# Shaping a nanobody against Alsin, mutation by mutation

How does a binder grip a mostly helical surface rich in charged and polar side chains? Water already suits those groups, so a binder that covers them must replace the hydrogen bonds they lose while finding nonpolar surface to bury. That is the problem this site on human Alsin (ALS2) poses for a nanobody.

Target sequence: GYIASLHELATTERRFYSKLSDIKSQILRPLLSLENLGTTTTVQLLQEVASRFSKLCYLIGQHGASLSSFLHGVKEARSLVILKHSSLFLDSYTEYCTSITNFLVMGGFQLLAKPAIDFLNKNQELLQDLSEVNDENTQLMEILNTLFFLPIRRLHNYAKVLLKLATCFEVASPEYQKLQDSSSCYECLALHLGRK

Starting nanobody: QVQLVETGGGLVQPGGSLRLSCTASGFTFTYYAMNWVRQAPGKGLEWLSGIQARGSSTYYADSVKGRFTISRDNAKNTLYLQMNSLQPDDTAVYFCAKGGRYFDHFNSPDAFDIWGQGTQVTVSS

All structures here are models, and the binding effects estimated from them have not been tested in the lab. Residues are numbered sequentially along each chain shown, not by an antibody scheme. Each variant is compared with the reference, the best design up to that point.

## Y31N/N107E

What happens with Y31N in CDR1 and N107E in CDR3?

Prediction: The pair is predicted to diminish binding. Neither Tyr31 nor Asn107 of the binder touches Alsin consistently, and the variant cannot be placed reliably, so contacts do not explain the loss. The starting design remains the reference.

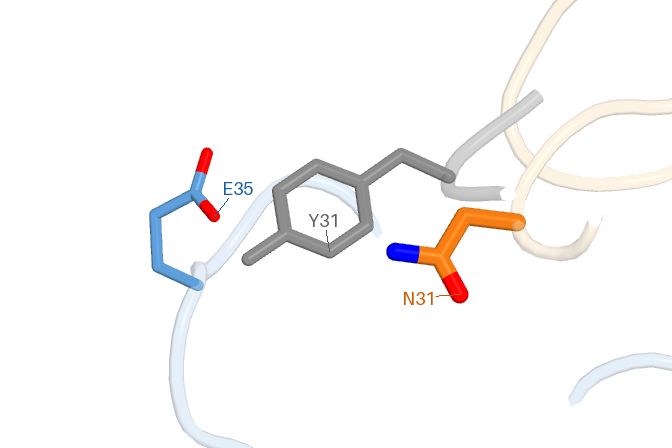
Y31N near target Glu35, with the old side chain gray, the new one orange and the target residue blue. These views use one predicted model apiece and draw its polar contacts as dashes; the discussion ignores those that don't recur across predictions.

## H105Y/N107D

What does H105Y/N107D do in CDR3?

Prediction: It is predicted to boost binding greatly. Binder Tyr105 keeps the histidine's backbone hydrogen bond to target Ser54 and its packing against target Lys55, and now also rests on that serine. Binder Asp107 forms a salt bridge with target Arg29, where the asparagine had no steady partner, and binder Asp104 gains a bridge to the same arginine.

A broader ring and better charge pairing may both help, though their shares cannot be separated. Both mutations carry forward.

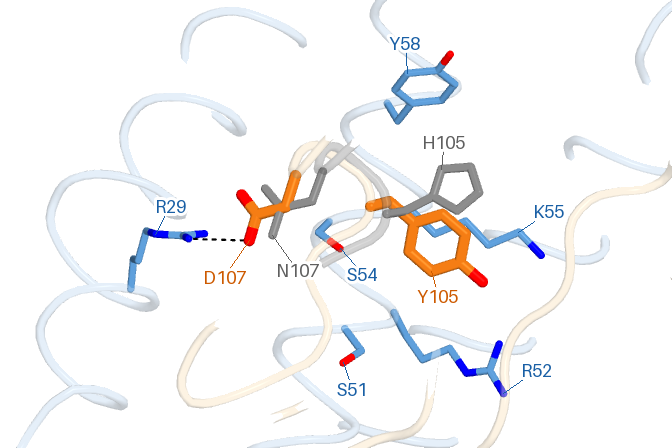
H105Y/N107D with target Arg29, Ser54, Lys55 and their neighbors.

## Y59R

How does Y59R in CDR2 fare?

Prediction: It comes out far behind in the prediction. Binder Tyr59 hydrogen-bonds to target Glu48 in the reference. Arginine might seem a natural partner for that acid, but the variant has no dependable modeled arrangement, leaving the cause unclear. Tyrosine stays.

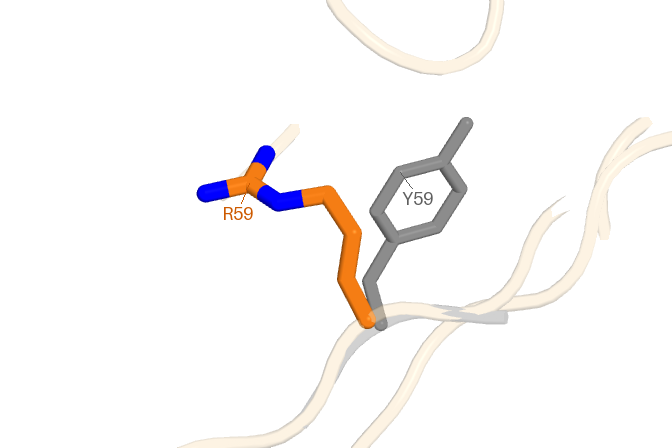
Y59R, with the old binder overlaid on the new pose and no target residue near enough to draw.

## Y59V/Y105H

What if Y59V is paired with Y105H, a return to histidine?

Prediction: The combination is predicted to be very harmful and is set aside. Valine cannot supply the tyrosine's hydrogen bond to target Glu48, and histidine may give up the added packing on target Ser54. The complex is too uncertain to confirm either effect or to blame one mutation.

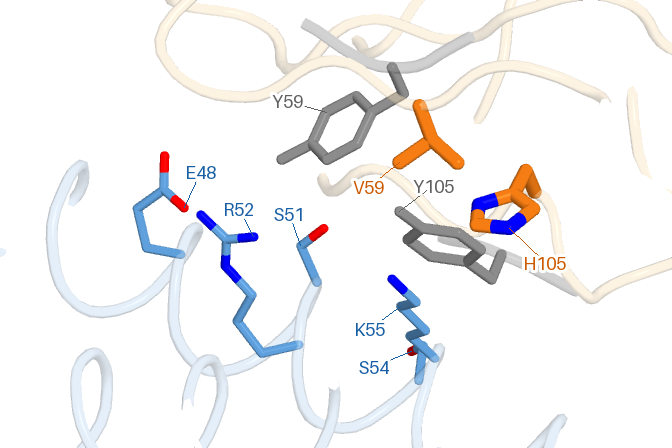
Y59V/Y105H with target residues including Glu48, Ser54 and Lys55.

## A53Q

What does a longer CDR2 side chain do in A53Q?

Prediction: It is predicted to diminish binding sharply. Binder Ala53 only grazes target Gln47, whereas glutamine packs against it. Binder Gln52 gains packing on target Glu48 and Ser51, and binder Arg54 forms a salt bridge with that glutamate.

However, binder Tyr59 loses its bond to target Glu48, and binder Asp104 stops packing on target Lys24. The extra bulk may shift the binder unfavorably despite the new contacts. The reference stands.

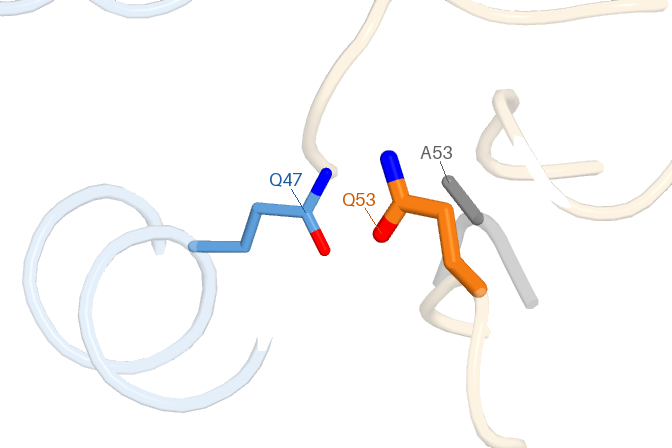
A53Q beside target Gln47.

## Q52I

What follows when Q52I makes a polar contact residue hydrophobic?

Prediction: The swap is predicted to be harmless, with no clear gain. Binder Gln52 packs on target Gln47 and hydrogen-bonds to its backbone and to target Ser51. Isoleucine instead leans on target Glu48.

The binder also loses the Tyr59 hydrogen bond and some Phe106 packing. New contacts may compensate: the backbones of binder Thr30 and Tyr31 bond to target Gln44 and Gln47, respectively, and binder Arg54 pairs with target Glu48. Glutamine is retained.

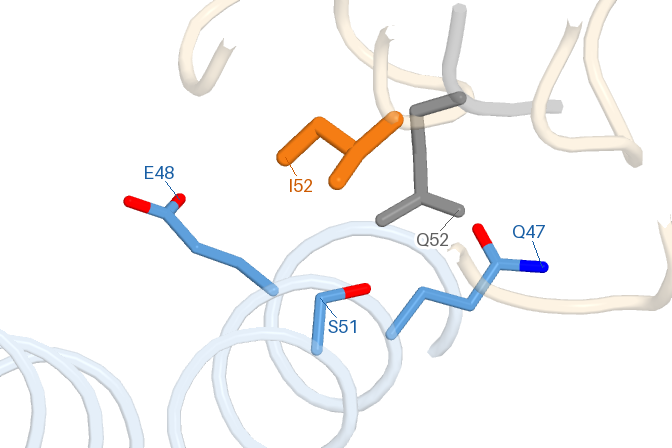
Q52I with target Gln47, Glu48 and Ser51.

## A53S

What does the added hydroxyl of A53S change?

Prediction: The variant comes out about level in the prediction. Binder Ser53 turns a faint touch on target Gln47 into a hydrogen bond, binder Ser56 bonds to target Glu48, and binder Phe106 reaches target Tyr17. Meanwhile, binder Gln52 and Tyr59 lose their bonds to the target's Gln47 backbone and Glu48. The trade appears even, and the reference is unchanged.

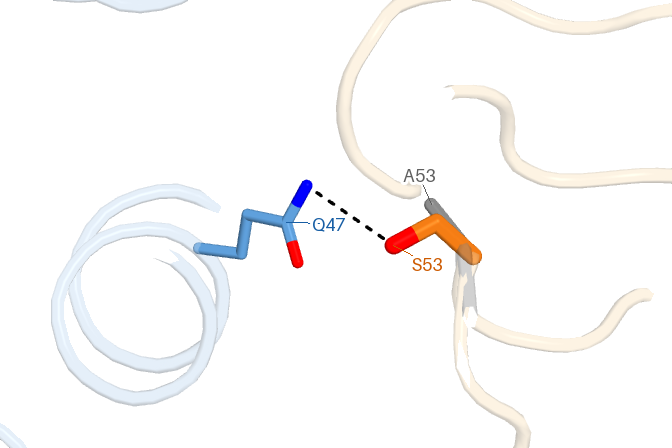
A53S next to target Gln47.

## A53P

How does proline fare at the same position, in A53P?

Prediction: It is predicted to be helpful. Binder Pro53 packs against target Gln47, which alanine hardly reaches. Target Glu48 gains hydrogen bonds from binder Gln52 and Ser56 while losing the one from binder Tyr59.

Proline's compact ring restricts the backbone, so it may steady CDR2 and add contact without glutamine's length. A53P joins the reference.

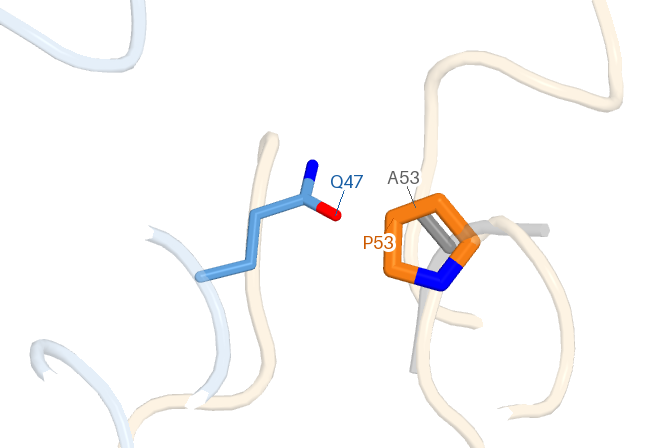
A53P alongside target Gln47.

## R54N

What is the effect of removing a CDR2 charge with R54N?

Prediction: Binding is predicted to stay about the same. Binder Arg54 packs on target Thr40 and Gln44, while asparagine touches only the latter. CDR2 also gives up some contacts with target Gln47 and Glu48, perhaps offset by binder Tyr105 reaching target Tyr58 and binder Phe106 reaching target Tyr17. The mutation is not kept.

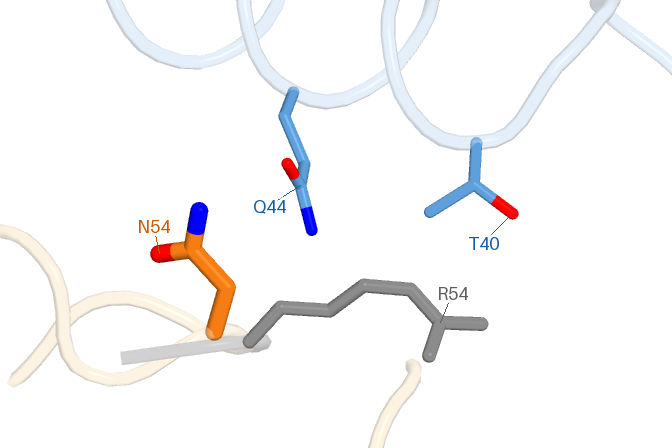
R54N with target Thr40 and Gln44.

## P53H

What happens when P53H puts an aromatic ring in proline's place?

Prediction: Predicted binding is greatly diminished. Binder Pro53 sits against target Gln47, but the histidine variant yields no trustworthy placement. Together with the glutamine result, this suggests limited room for larger side chains. Proline stays.

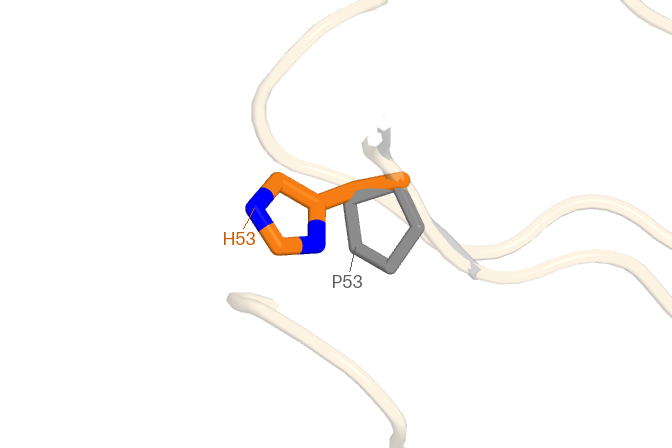
P53H, with the old binder superimposed on the new pose and no target residue close enough to show.

## R54S

How does a small polar residue compare with arginine in R54S?

Prediction: Serine comes out ahead in the prediction. Binder Ser54 keeps the packing on target Gln44 and drops that on target Thr40, so contacts alone do not explain the gain. A short side chain may cost less to hold still. Charge removal seems insufficient, since asparagine brings no benefit. R54S carries forward.

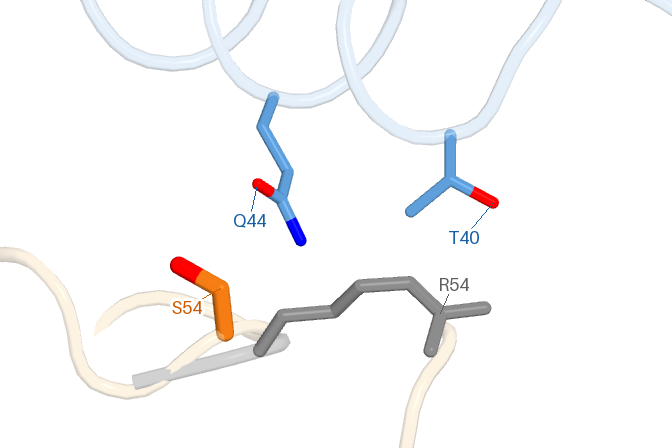
R54S near target Thr40 and Gln44.

## F103T/F106D

What if F103T/F106D exchanges two CDR3 rings for polar groups?

Prediction: This is predicted to be very harmful. Binder Thr103 preserves the backbone hydrogen bond to target Ser51. Binder Asp106 makes a salt bridge with target Lys24 but lacks phenylalanine's packing across target Lys24, Ser54, Cys57 and Tyr58. CDR2 contacts rearrange, and binder Arg101 loses its bond to the backbone of target Leu34.

A salt bridge probably repays little of the lost packing, although either mutation could contribute. Neither is kept.

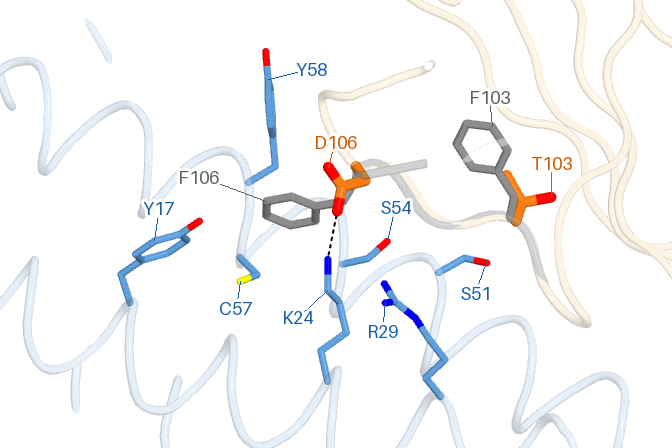
F103T/F106D with target residues including Lys24, Ser51, Ser54, Cys57 and Tyr58.

## Y102V

What does a compact, branched side chain do in Y102V?

Prediction: The variant falls far behind in the prediction. In CDR3, binder Tyr102 lies across target Leu32, Gln47 and Ala50. Valine is probably too short to span them, though the model settles on no convincing complex to check this against. Tyrosine remains.

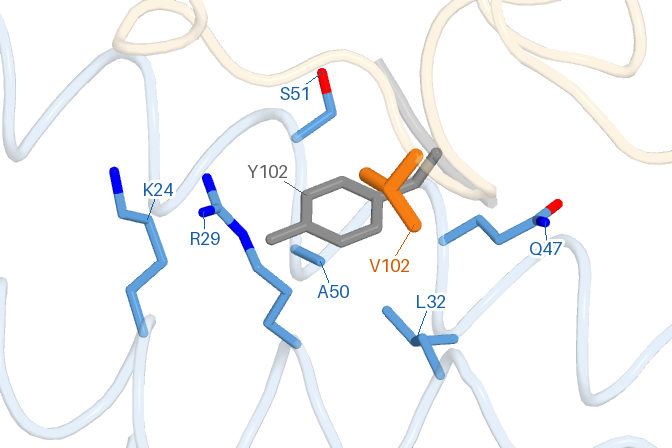
Y102V with target Leu32, Gln47, Ala50 and nearby residues.

## F106W

How does a larger ring fare in F106W?

Prediction: It is predicted to diminish binding. Binder Trp106 packs on target Lys55 and Tyr58, losing phenylalanine's contacts with target Lys24, Ser54 and Cys57. Binder Asp104 also stops packing on that Lys24, and CDR2 hydrogen bonds reshuffle. The patch seems to select for shape as well as aromatic character, and phenylalanine stays.

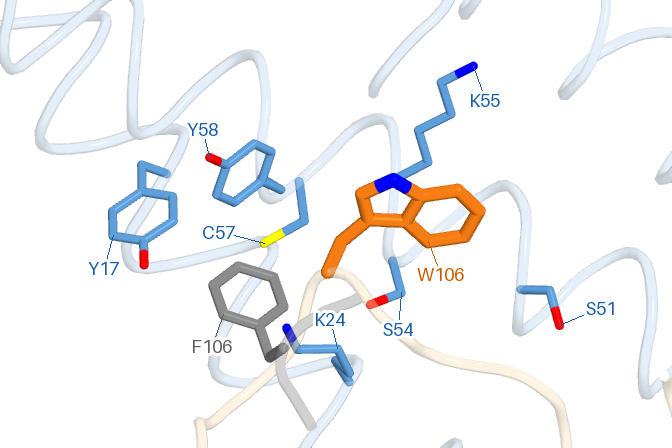
F106W with target residues including Lys24, Ser54, Lys55, Cys57 and Tyr58.

## The resulting design: A53P/R54S/H105Y/N107D

The best design carries A53P/R54S/H105Y/N107D. It comes out far ahead of the start in the prediction, with a confidently modeled interface.

Final sequence: QVQLVETGGGLVQPGGSLRLSCTASGFTFTYYAMNWVRQAPGKGLEWLSGIQPSGSSTYYADSVKGRFTISRDNAKNTLYLQMNSLQPDDTAVYFCAKGGRYFDYFDSPDAFDIWGQGTQVTVSS

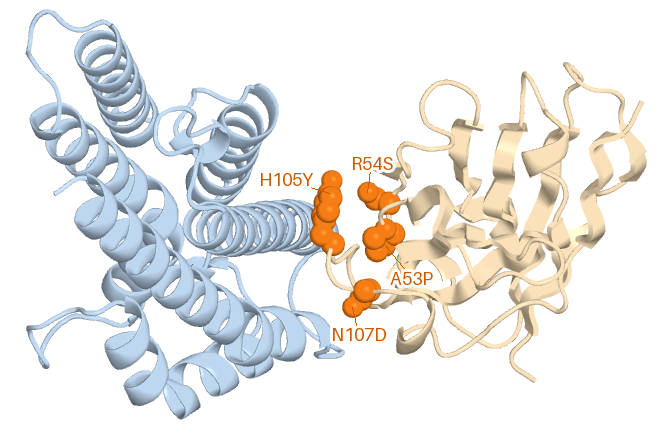
The whole complex, with Alsin pale blue, the nanobody pale orange and side chains that differ from the start as orange spheres.

## What Alsin wants from a binder

In CDR3, the predictions favor well-fitted rings beside acids. Binder Tyr102 covers target Leu32, Gln47 and Ala50, while binder Phe106 fits against target Lys24, Ser54, Cys57 and Tyr58. Binder Tyr105 and Asp107 are favored as a pair, the ring resting on target Ser54 and Lys55 and the acid meeting target Arg29. Binder Asp104 bridges target Lys24 and Arg29, and the backbones of binder Arg101 and Phe103 bond to target Gln47 and Ser51.

In CDR2, they favor compact residues: proline at binder position 53 against target Gln47, and serine at 54 against target Gln44. Binder Gln52, Ser56 and Ser57 surround target Glu48 with hydrogen bonds, although isoleucine is tolerated at 52 in an earlier reference.

The predictions argue against glutamine or histidine at binder position 53, arginine at 59, valine at 102, tryptophan at 106, and polar replacements at 103 and 106 together. On this surface, a new contact is worth judging by what it displaces.